The target is a bacterial CheW-like domain-containing protein.

Target sequence: MEFVLFIVGSIHFGIKLEDVIEIFDAPQMIGHRFLFRDNDLDVVYLSALFGIEDDFGQPQGDSISGRIATTEKKNIIVSRINGVEKAVVVDNVSEIKRIEPSQIKKLPELIQSLVRAKCFWGAVKEGDRLRLLVDMNGLE

Starting minibinder: NEEEEERRRILRRMIFMLIRELYRVIAAMKSSSSSLLLFIILIILMMRVEDYLEELGEEEGEDAVEAYERVKEKLRKAL

The two are predicted to dock like this:
Amino acid sequence: MEFVLFIVGSIHFGIKLEDVIEIFDAPQMIGHRFLFRDNDLDVVYLSALFGIEDDFGQPQGDSISGRIATTEKKNIIVSRINGVEKAVVVDNVSEIKRIEPSQIKKLPELIQSLVRAKCFWGAVKEGDRLRLLVDMNGLE
Amino acid sequence: NEEEEERRRILRRMIFMLIRELYRVIAAMKSSSSSLLLFIILIILMMRVEDYLEELGEEEGEDAVEAYERVKEKLRKAL
């Protein structure tokens, strides 16, 4: 099974390639909307959604449109979330990699029952690091 | 033999350090509204402890297993 591997902050994540519509380098200015194939998509910052502070710098506070100038390059993953296409902003897309089911570890039993964490469904060991597997439909 | 004993000592030290970090996460969950970040940290810490316990083995890790079960019980009450 193929996964898109990405990073938010210092945390490593993966999503199934089949859940990804397209991947872009984010433009220098990212607003609340992202034009994709003649549709304006809502923009979702995973750092904000997960509560992960990134070294985004101070946003330009005077923007009435809500656009934020960023000093770091980001990536956009266009994905369908509960039937709705959205532009998901992550810090960096690392690669697309095939991961065998035998490499995927189940989350601890105590965590698996929590409704609040349903977007995380497994993990992959990469040396001494863990990568969390995310179900985009579980973000809501 | 001496190398294996030193490895086990290092694994035990790492496990108990991670269990201490788990107690700190539990304290953070009590003092603030739960966020996905705290759950992410919790998942990572728990999975690392479980990996190290597996490497240590049952005979050498009985007290470490008990310590982990105690922090999981405390976590269950905090969740």
């Amino acid at each position: 099974m193929e996964f898109v591997l990405f990073i938010v902050g210092s945390i490593h994540f993966g999503i199934k390639l089949e859940d990804v519509i397209e991947i872009f380098d984010a433009p220098q200015m990212i607003g609340h909307r992202f034009l994709f194939r003649d549709n304006d998509l809502d923009v979702v910052y995973l750092s904000a959604l997960f509560g992960i502070e990134d070294d985004f710098g101070q946003p330009q506070g005077d923007s009435i449109s809500g656009r934020i100038a960023t000093t770091e390059k980001k990536n956009i993953i266009v994905s369908r979330i509960n039937g709705v296409e959205k532009a998901v902003v992550v810090d960096n897309v690392s690669e697309i990699k095939r991961i065998e089911p035998s490499q995927i570890k189940k989350l601890p039993e105590l965590i698996q029952s929590l409704v609040r964490a349903k977007c995380f469904w497994g993990a992959v060991k990469e040396g001494d690091r863990l990568r969390l597997l995310v179900d985009m439909n579980g973000l809501e | 033999n001496e190398e294996e004993e030193e490895r086990r000592r290092i694994l035990r030290r790492m496990i108990f350090m991670l269990i201490r970090e788990l107690y700190r996460v539990i304290a953070a969950m009590k003092s603030s509204s739960s966020s996905l970040l705290l759950f992410i940290i919790l998942i990572i810490l728990m999975m690392r402890v479980e990996d190290y316990l597996e490497e240590l083995g049952e005979e050498e890790g009985e007290d470490a297993v008990e310590a982990y079960e105690r922090v999981k019980e405390k976590l269950r009450k905090a969740l």

None of these binders has been made or assayed, so every structure and binding effect below is a prediction.

## Trial 1: F39I, I43V, M47W

Applied to the starting design, our first baseline, F39I, I43V and M47W are predicted to be strongly deleterious. Binder Ile39 keeps the target's Leu114 but lets go of Arg116, while Val43 trades the target's Phe120 for Pro108 and Leu130. Trp47 meets the same target residues as methionine did: Lys105, Pro108, Ala123 and Leu130.

The binder also shifts, breaking the backbone hydrogen bond between its Leu37 and target Phe50. A rigid indole may fit poorly where a flexible methionine sat, though any of the mutations could contribute. The baseline stays.

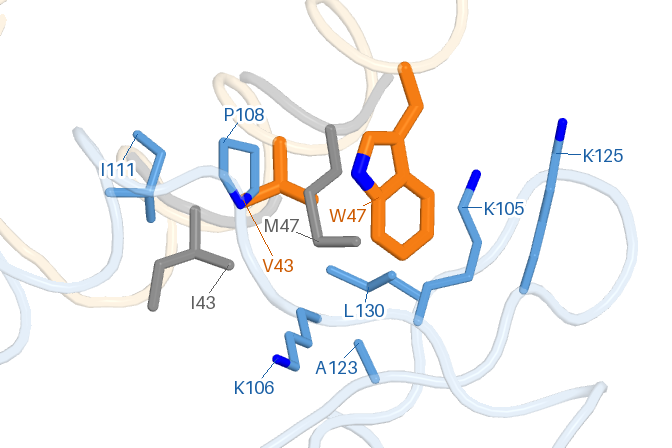
M47W and I43V near target Lys105, Pro108, Ile111 and Leu130, with old side chains in gray, new ones in orange and target residues in blue. Dashes in these pictures mark polar contacts in a single prediction; only those that persist from model to model count as bonds in the text.

## Trial 2: F16R, L36R

The pair F16R and L36R is predicted to be neutral. Binder position 16 has no lasting contact with the target either way. Arg36, on the binder's second helix, preserves leucine's contact with target Phe50 and adds a hydrogen bond to the backbone of Leu49. Arginine can do both because it has a hydrocarbon stem and a polar tip. Meanwhile binder Ser34 loses its hydrogen bond to target Arg116. Neither mutation is kept.

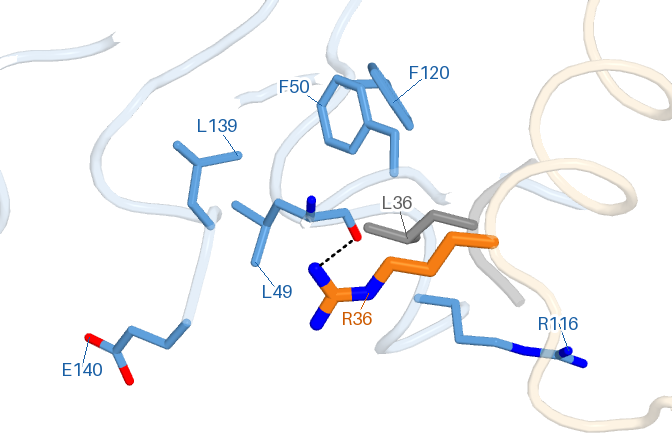
L36R with target Leu49, Phe50, Arg116 and Phe120.

## Trial 3: L42V, I43V, L79A

With L42V, I43V and L79A, the modelled interface deteriorates. All three shorten a hydrophobic side chain. Val42 only grazes target Ile111, and Val43 retains Ile111 but no longer reaches Leu107 or Phe120. At the binder's C-terminus, Ala79 still touches target Leu114. The combined loss of buried surface probably outweighs a few new contacts elsewhere, and the baseline is unchanged.

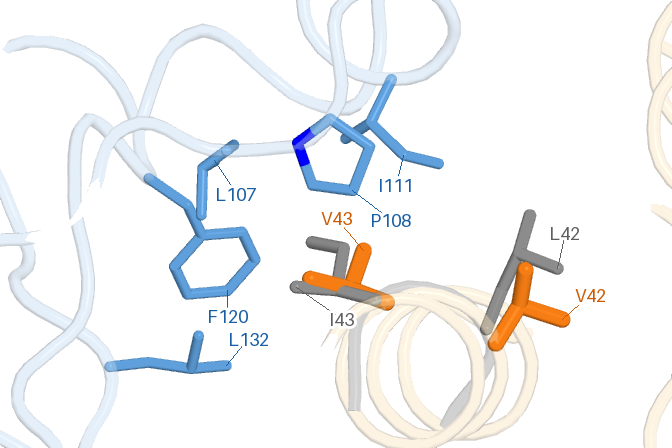
I43V and L42V beside target Leu107, Ile111 and Phe120.

## Trial 4: L36R, M47V, L75V

Together, L36R, M47V and L75V are expected to help. Arg36 again bonds to the backbone of target Leu49. Val47 gives up the target's Lys105 and Ala123 but holds Pro108 and Leu130, and Val75, on the third helix, takes over leucine's contact with target Leu110.

Nearby, binder Phe39, Ile44 and Glu50 gain contacts with target Ile111, Leu130 and Pro108, respectively. A compact residue at 47 may let the helix settle more comfortably. Since L36R was part of a neutral pair earlier, the valines are plausible contributors, but neither is isolated. This design becomes the baseline.

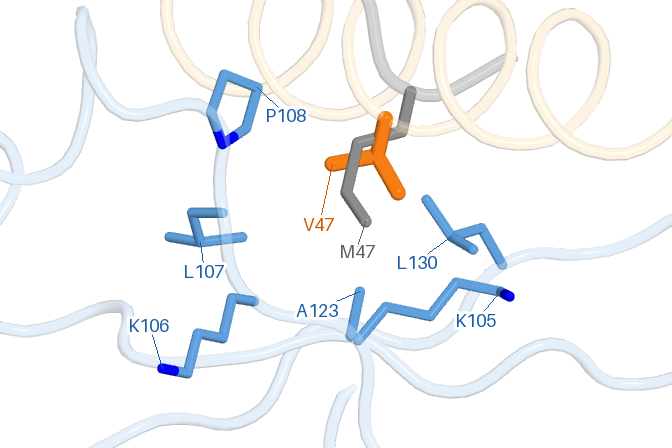
M47V among target Lys105, Pro108, Ala123 and Leu130.

## Trial 5: F39Q, E55Y

Introducing F39Q and E55Y is expected to hurt. The ring of binder Phe39 spans target Ile111, Leu114, Arg116 and Ala117, whereas glutamine touches only Arg116. Tyr55 loses glutamate's marginal contact with target Lys125, and binder Arg36 loses its bond to target Leu49. Replacing a ring with a polar amide on this largely hydrophobic patch is the likeliest cost. Both mutations are dropped.

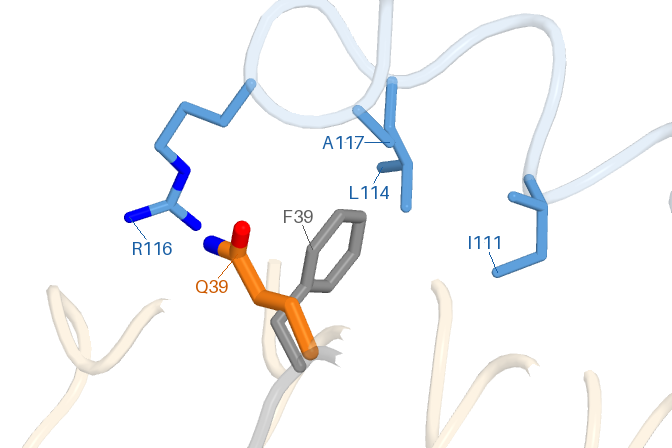
F39Q facing target Ile111, Leu114, Arg116 and Ala117.

## Trial 6: M29E, F39W, L79Q

The modelled interface deteriorates sharply under M29E, F39W and L79Q. Glu29 forms a salt bridge with target Arg116 where methionine had no steady partner. However, Trp39 loses the target's Ile111 and Ala117 despite its larger ring, and Gln79 sets a polar group against target Leu114. An exposed salt bridge competes with water and apparently cannot make up for poorer hydrophobic packing. The baseline holds.

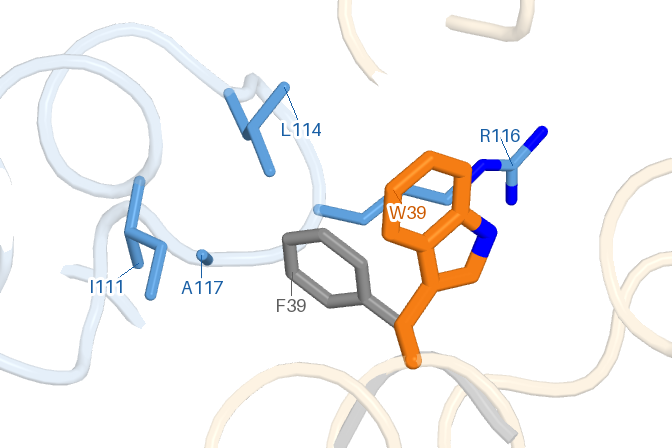
F39W against target Ile111, Leu114, Arg116 and Ala117.

## Trial 7: I43V, L79V

Combining I43V with L79V is predicted to make little difference. Val43 stays against target Ile111 but falls short of Phe120, and Val79 maintains the contact with target Leu114. Modest trimming that preserves hydrophobic character seems tolerable here, which suggests that I43V alone does not explain the earlier losses. Neither change is carried forward.

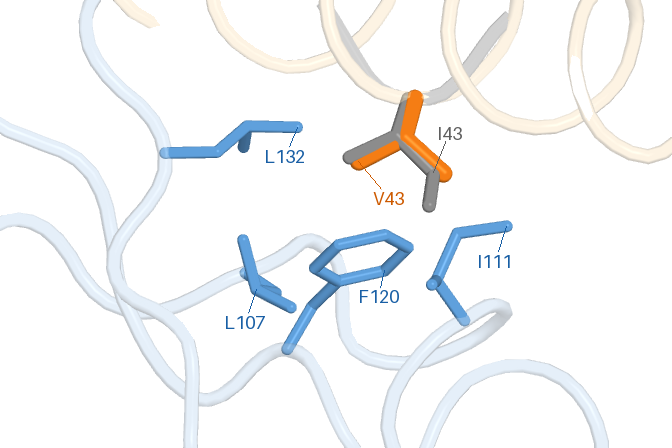
I43V near target Leu107, Ile111, Phe120 and Leu132.

## Trial 8: E50L, L79F

The mutations E50L and L79F are predicted to be deleterious. Leu50 lies against target Pro108 as glutamate did, and Phe79 adds target Arg116 to the existing Leu114 contact. Binder Val47, though, slips off target Pro108. These contacts do not clearly explain the decline, but extra hydrophobicity brings no predicted reward here. The pair is discarded.

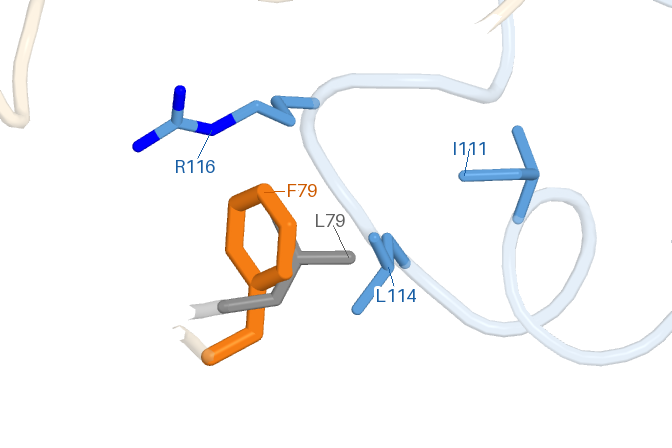
L79F with target Ile111, Leu114 and Arg116.

## Trial 9: L37V, I44V, M46W

Making L37V, I44V and M46W is expected to hurt severely. The binder can no longer be placed reliably on the target, so only the old contacts can guide us. Binder Leu37 makes the backbone hydrogen bond with target Phe50, Ile44 covers the target's Leu130 and Leu132, and Met46 fits against its Pro108, Leu110 and Ile111. Valine favors helices less than leucine does, and tryptophan may crowd methionine's site, but the causes cannot be separated. The baseline remains.

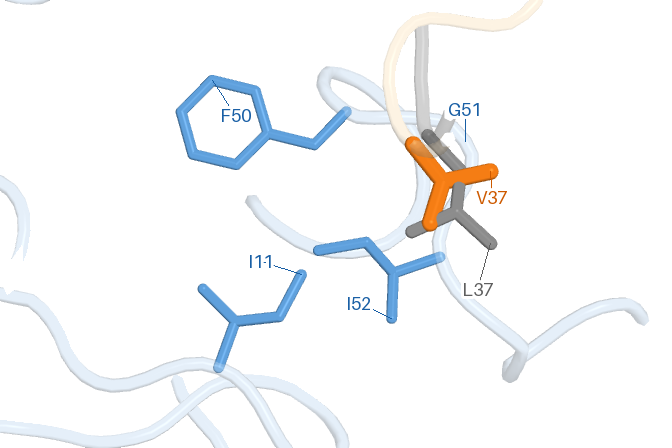
L37V beside target Ile11, Phe50, Gly51 and Ile52.

## Trial 10: R36T, I44V, D51R

For R36T, I44V and D51R, the predicted effect is strongly deleterious. Again, no dependable binding arrangement emerges. Threonine is probably too short to copy Arg36's bond to target Leu49. Binder Asp51 forms salt bridges with target Lys105 and Lys125, so arginine there would plausibly turn attraction into repulsion. I44V, shared with the previous trial, also comes under suspicion. None is retained.

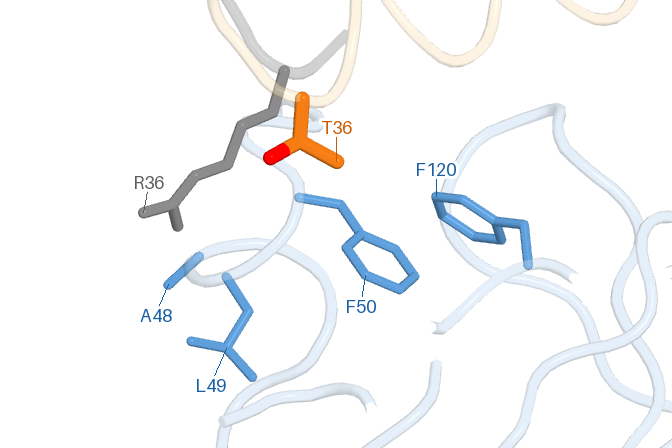
R36T near target Ala48, Leu49, Phe50 and Phe120.

## Trial 11: M46F, L79Y

With M46F and L79Y, the modelled interface deteriorates greatly. Phe46 keeps the target's Leu110 and Ile111 but loses Pro108, while Tyr79 reaches only target Leu114, as leucine did. Binder Phe39 also parts from target Ile111, and Arg36 loses its bond to target Leu49. A stiff ring at 46 may follow this surface less well than methionine, although the tyrosine could share the blame. The baseline stands.

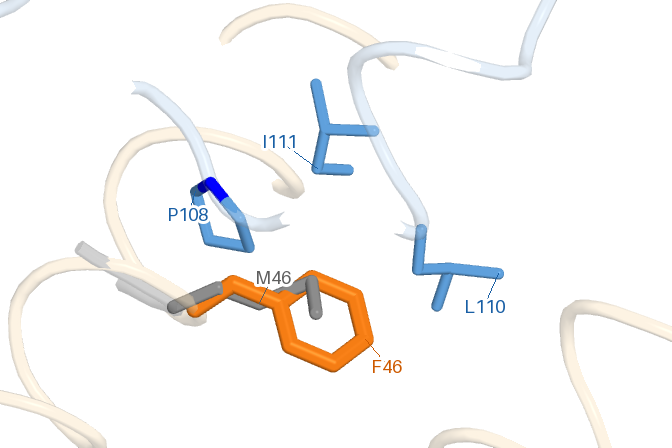
M46F against target Pro108, Leu110 and Ile111.

## Trial 12: F39Y, I44F

Next, F39Y and I44F are expected to hurt. Phe44 extends to target Ile11 while keeping Leu130 and Leu132. Tyr39 differs from phenylalanine by just a hydroxyl, yet loses the target's Ile111 and Ala117, as tryptophan did. That patch seems to prefer a plain phenyl ring, though the added bulk at 44 may matter too. Both are set aside.

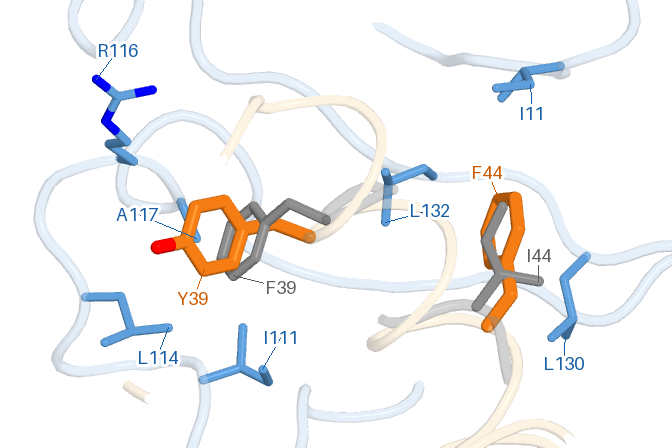
F39Y and I44F with target Ile11, Ile111, Leu114, Arg116, Ala117, Leu130 and Leu132.

## Trial 13: E2G, E58P, E62K

The set E2G, E58P and E62K is predicted to be neutral. Position 2 lies in the binder's first helix and positions 58 and 62 in its third, and none engages the target before or after. That probably explains why even proline and a charge reversal pass unnoticed. The baseline is kept.

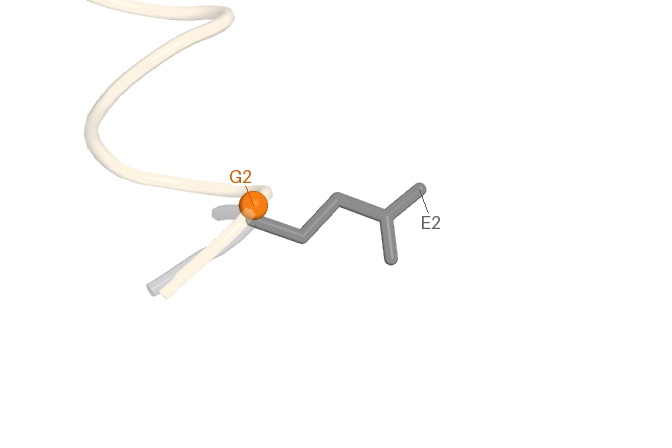
E2G, with no target residue near enough to show.

## Trial 14: E55I, R76P, L79M

The modelled interface deteriorates after E55I, R76P and L79M. Ile55, like glutamate, only brushes target Lys125. Pro76 abandons arginine's contact with target Leu110 and just skims Leu114, while Met79 leaves Leu114 for a faint contact with target Arg116. Proline lacks the backbone NH that a helix needs, so it may distort the binder's end and loosen its hold on these leucines. All three are dropped.

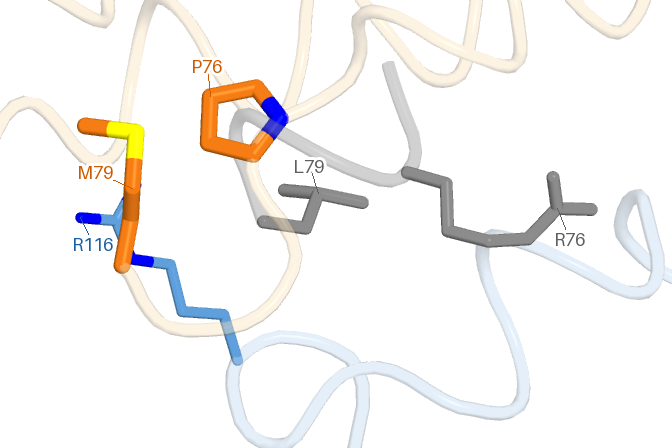
L79M and R76P near target Arg116, with the old binder superimposed on the new pose.

## Trial 15: L37H, I44L

The pair L37H and I44L is predicted to be beneficial. His37 preserves the backbone hydrogen bond with target Phe50 and adds contacts with the target's Gly51 and Ile52. A flat imidazole may suit this loop, where glycine leaves the backbone accessible. Leu44 keeps target Leu130 but loses Leu132, and binder Arg36 gives up its bond to target Leu49, so that bond appears dispensable. This design is the new baseline.

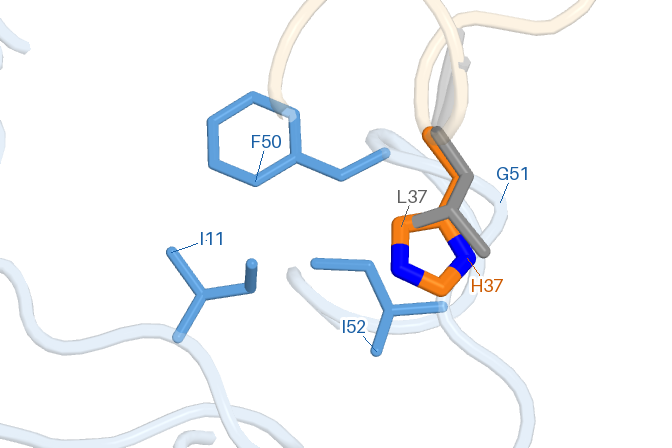
L37H alongside target Ile11, Phe50, Gly51 and Ile52.

## Trial 16: L44I, E55Q

Reverting with L44I while adding E55Q leaves the modelled interface about as good as before. Ile44 recovers target Leu132, and Gln55 lightly touches target Lys125. Leucine and isoleucine thus look interchangeable at 44, pointing to His37 as the likely source of the previous gain. The baseline keeps Leu44 and Glu55.

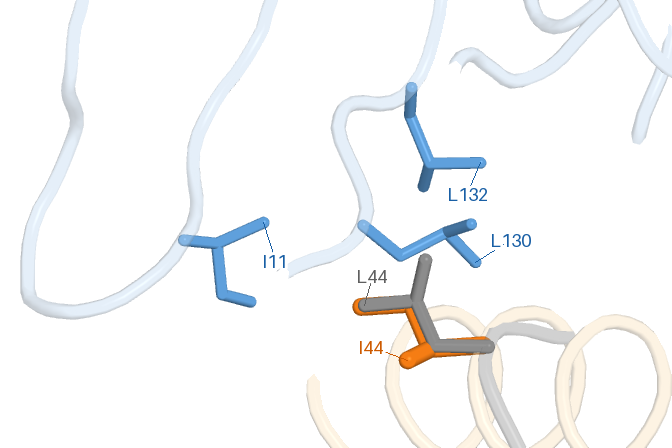
L44I near target Ile11, Leu130 and Leu132.

## Trial 17: I43V, L44Y, E50Q

A large deleterious effect is predicted for I43V, L44Y and E50Q. Val43 loses the target's Leu107 and Phe120, Tyr44 contacts only target Leu130 despite its size, and Gln50 remains against target Pro108. Because I43V was tolerated in trial 7, the bulky tyrosine or the lost negative charge may matter more, though the contacts do not settle this. The baseline is unchanged.

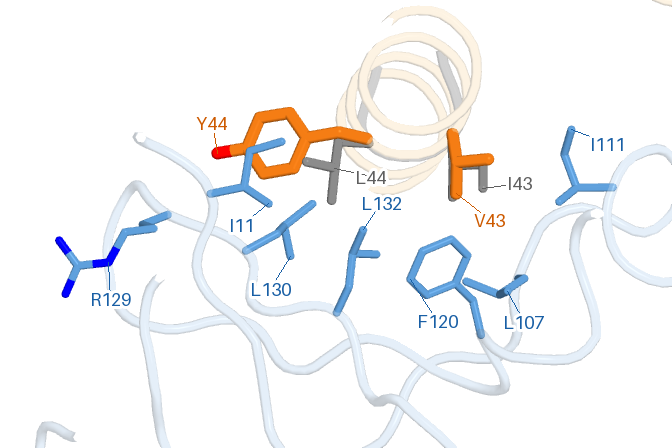
I43V and L44Y among target Leu107, Ile111, Phe120, Leu130 and Leu132.

## Trial 18: S31R, K72T

Neither help nor harm is expected from S31R with K72T. Binder position 31 has no persistent target partner as serine or arginine, and Thr72 merely skirts target Leu110, as lysine did. Both sites seem too peripheral to matter much, and neither mutation is kept.

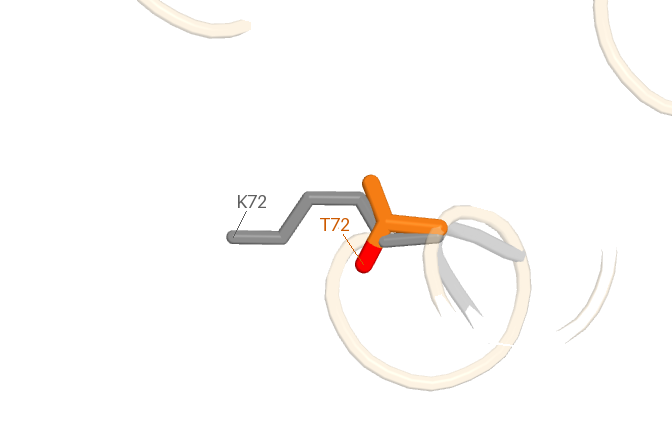
K72T, with no target residue within drawing distance.

## Trial 19: F39E, L79E

Finally, F39E and L79E are expected to hurt. Glu39 touches target Arg116 without forming a salt bridge, and surrenders Ile111, Leu114 and Ala117. Glu79 places another charge against target Leu114. The nearby arginine does not appear to make this hydrophobic patch a good home for carboxylates. The baseline stays.

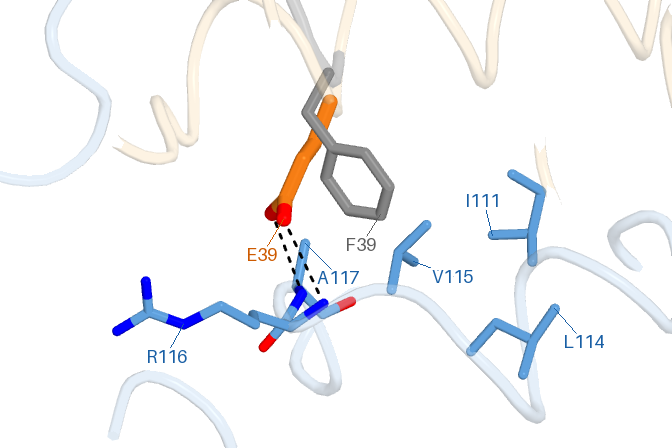
F39E facing target Ile111, Leu114, Arg116 and Ala117.

## What this target wants

The best design is that of trial 15, which carries L36R, L37H, I44L, M47V and L75V. Its interface is confidently modelled and predicted to improve on the start.

Final sequence: NEEEEERRRILRRMIFMLIRELYRVIAAMKSSSSSRHLFIILILLMVRVEDYLEELGEEEGEDAVEAYERVKEKVRKAL

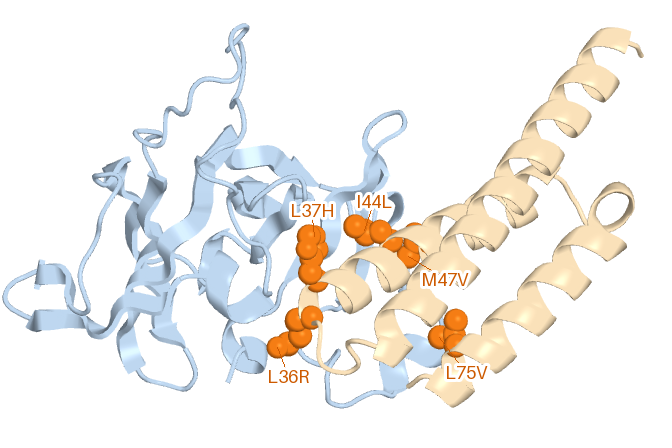
The final complex, with the target in pale blue, the binder in pale orange and side chains that differ from the start as orange spheres.

The predictions favor a closely fitted hydrophobic face on the binder's second helix. Phe39 covers target Ile111, Leu114, Arg116 and Ala117, and every trial replacing it fares worse, albeit with other mutations present. Ile40, never varied, meets target Ile11, Phe50 and Phe120, while Ile43 meets Leu107, Ile111 and Phe120. Around target Pro108 and Leu130, the favored binder residues are leucine or isoleucine at 44, flexible methionine at 46 and compact valine at 47.

At one end of this helix, the models favor His37 against the target's Gly51 and Ile52, with Arg36 resting on target Phe50 and now bonding to the backbone of Arg116. Toward the other, a negative charge at binder position 51 suits target Lys105 and Lys125. Binder Val75, Arg76 and a modest aliphatic residue at 79 cover target Leu110 and Leu114.

The predictions argue against aromatic rings at binder positions 44, 46, 47 and 79, polar residues at 39 and 79, a positive charge at 51, proline at 76, and shortening several hydrophobic side chains at once. These warnings come from combined mutations, so each is an inference. Throughout, a snug fit appears to count for more than a larger side chain or an extra polar bond.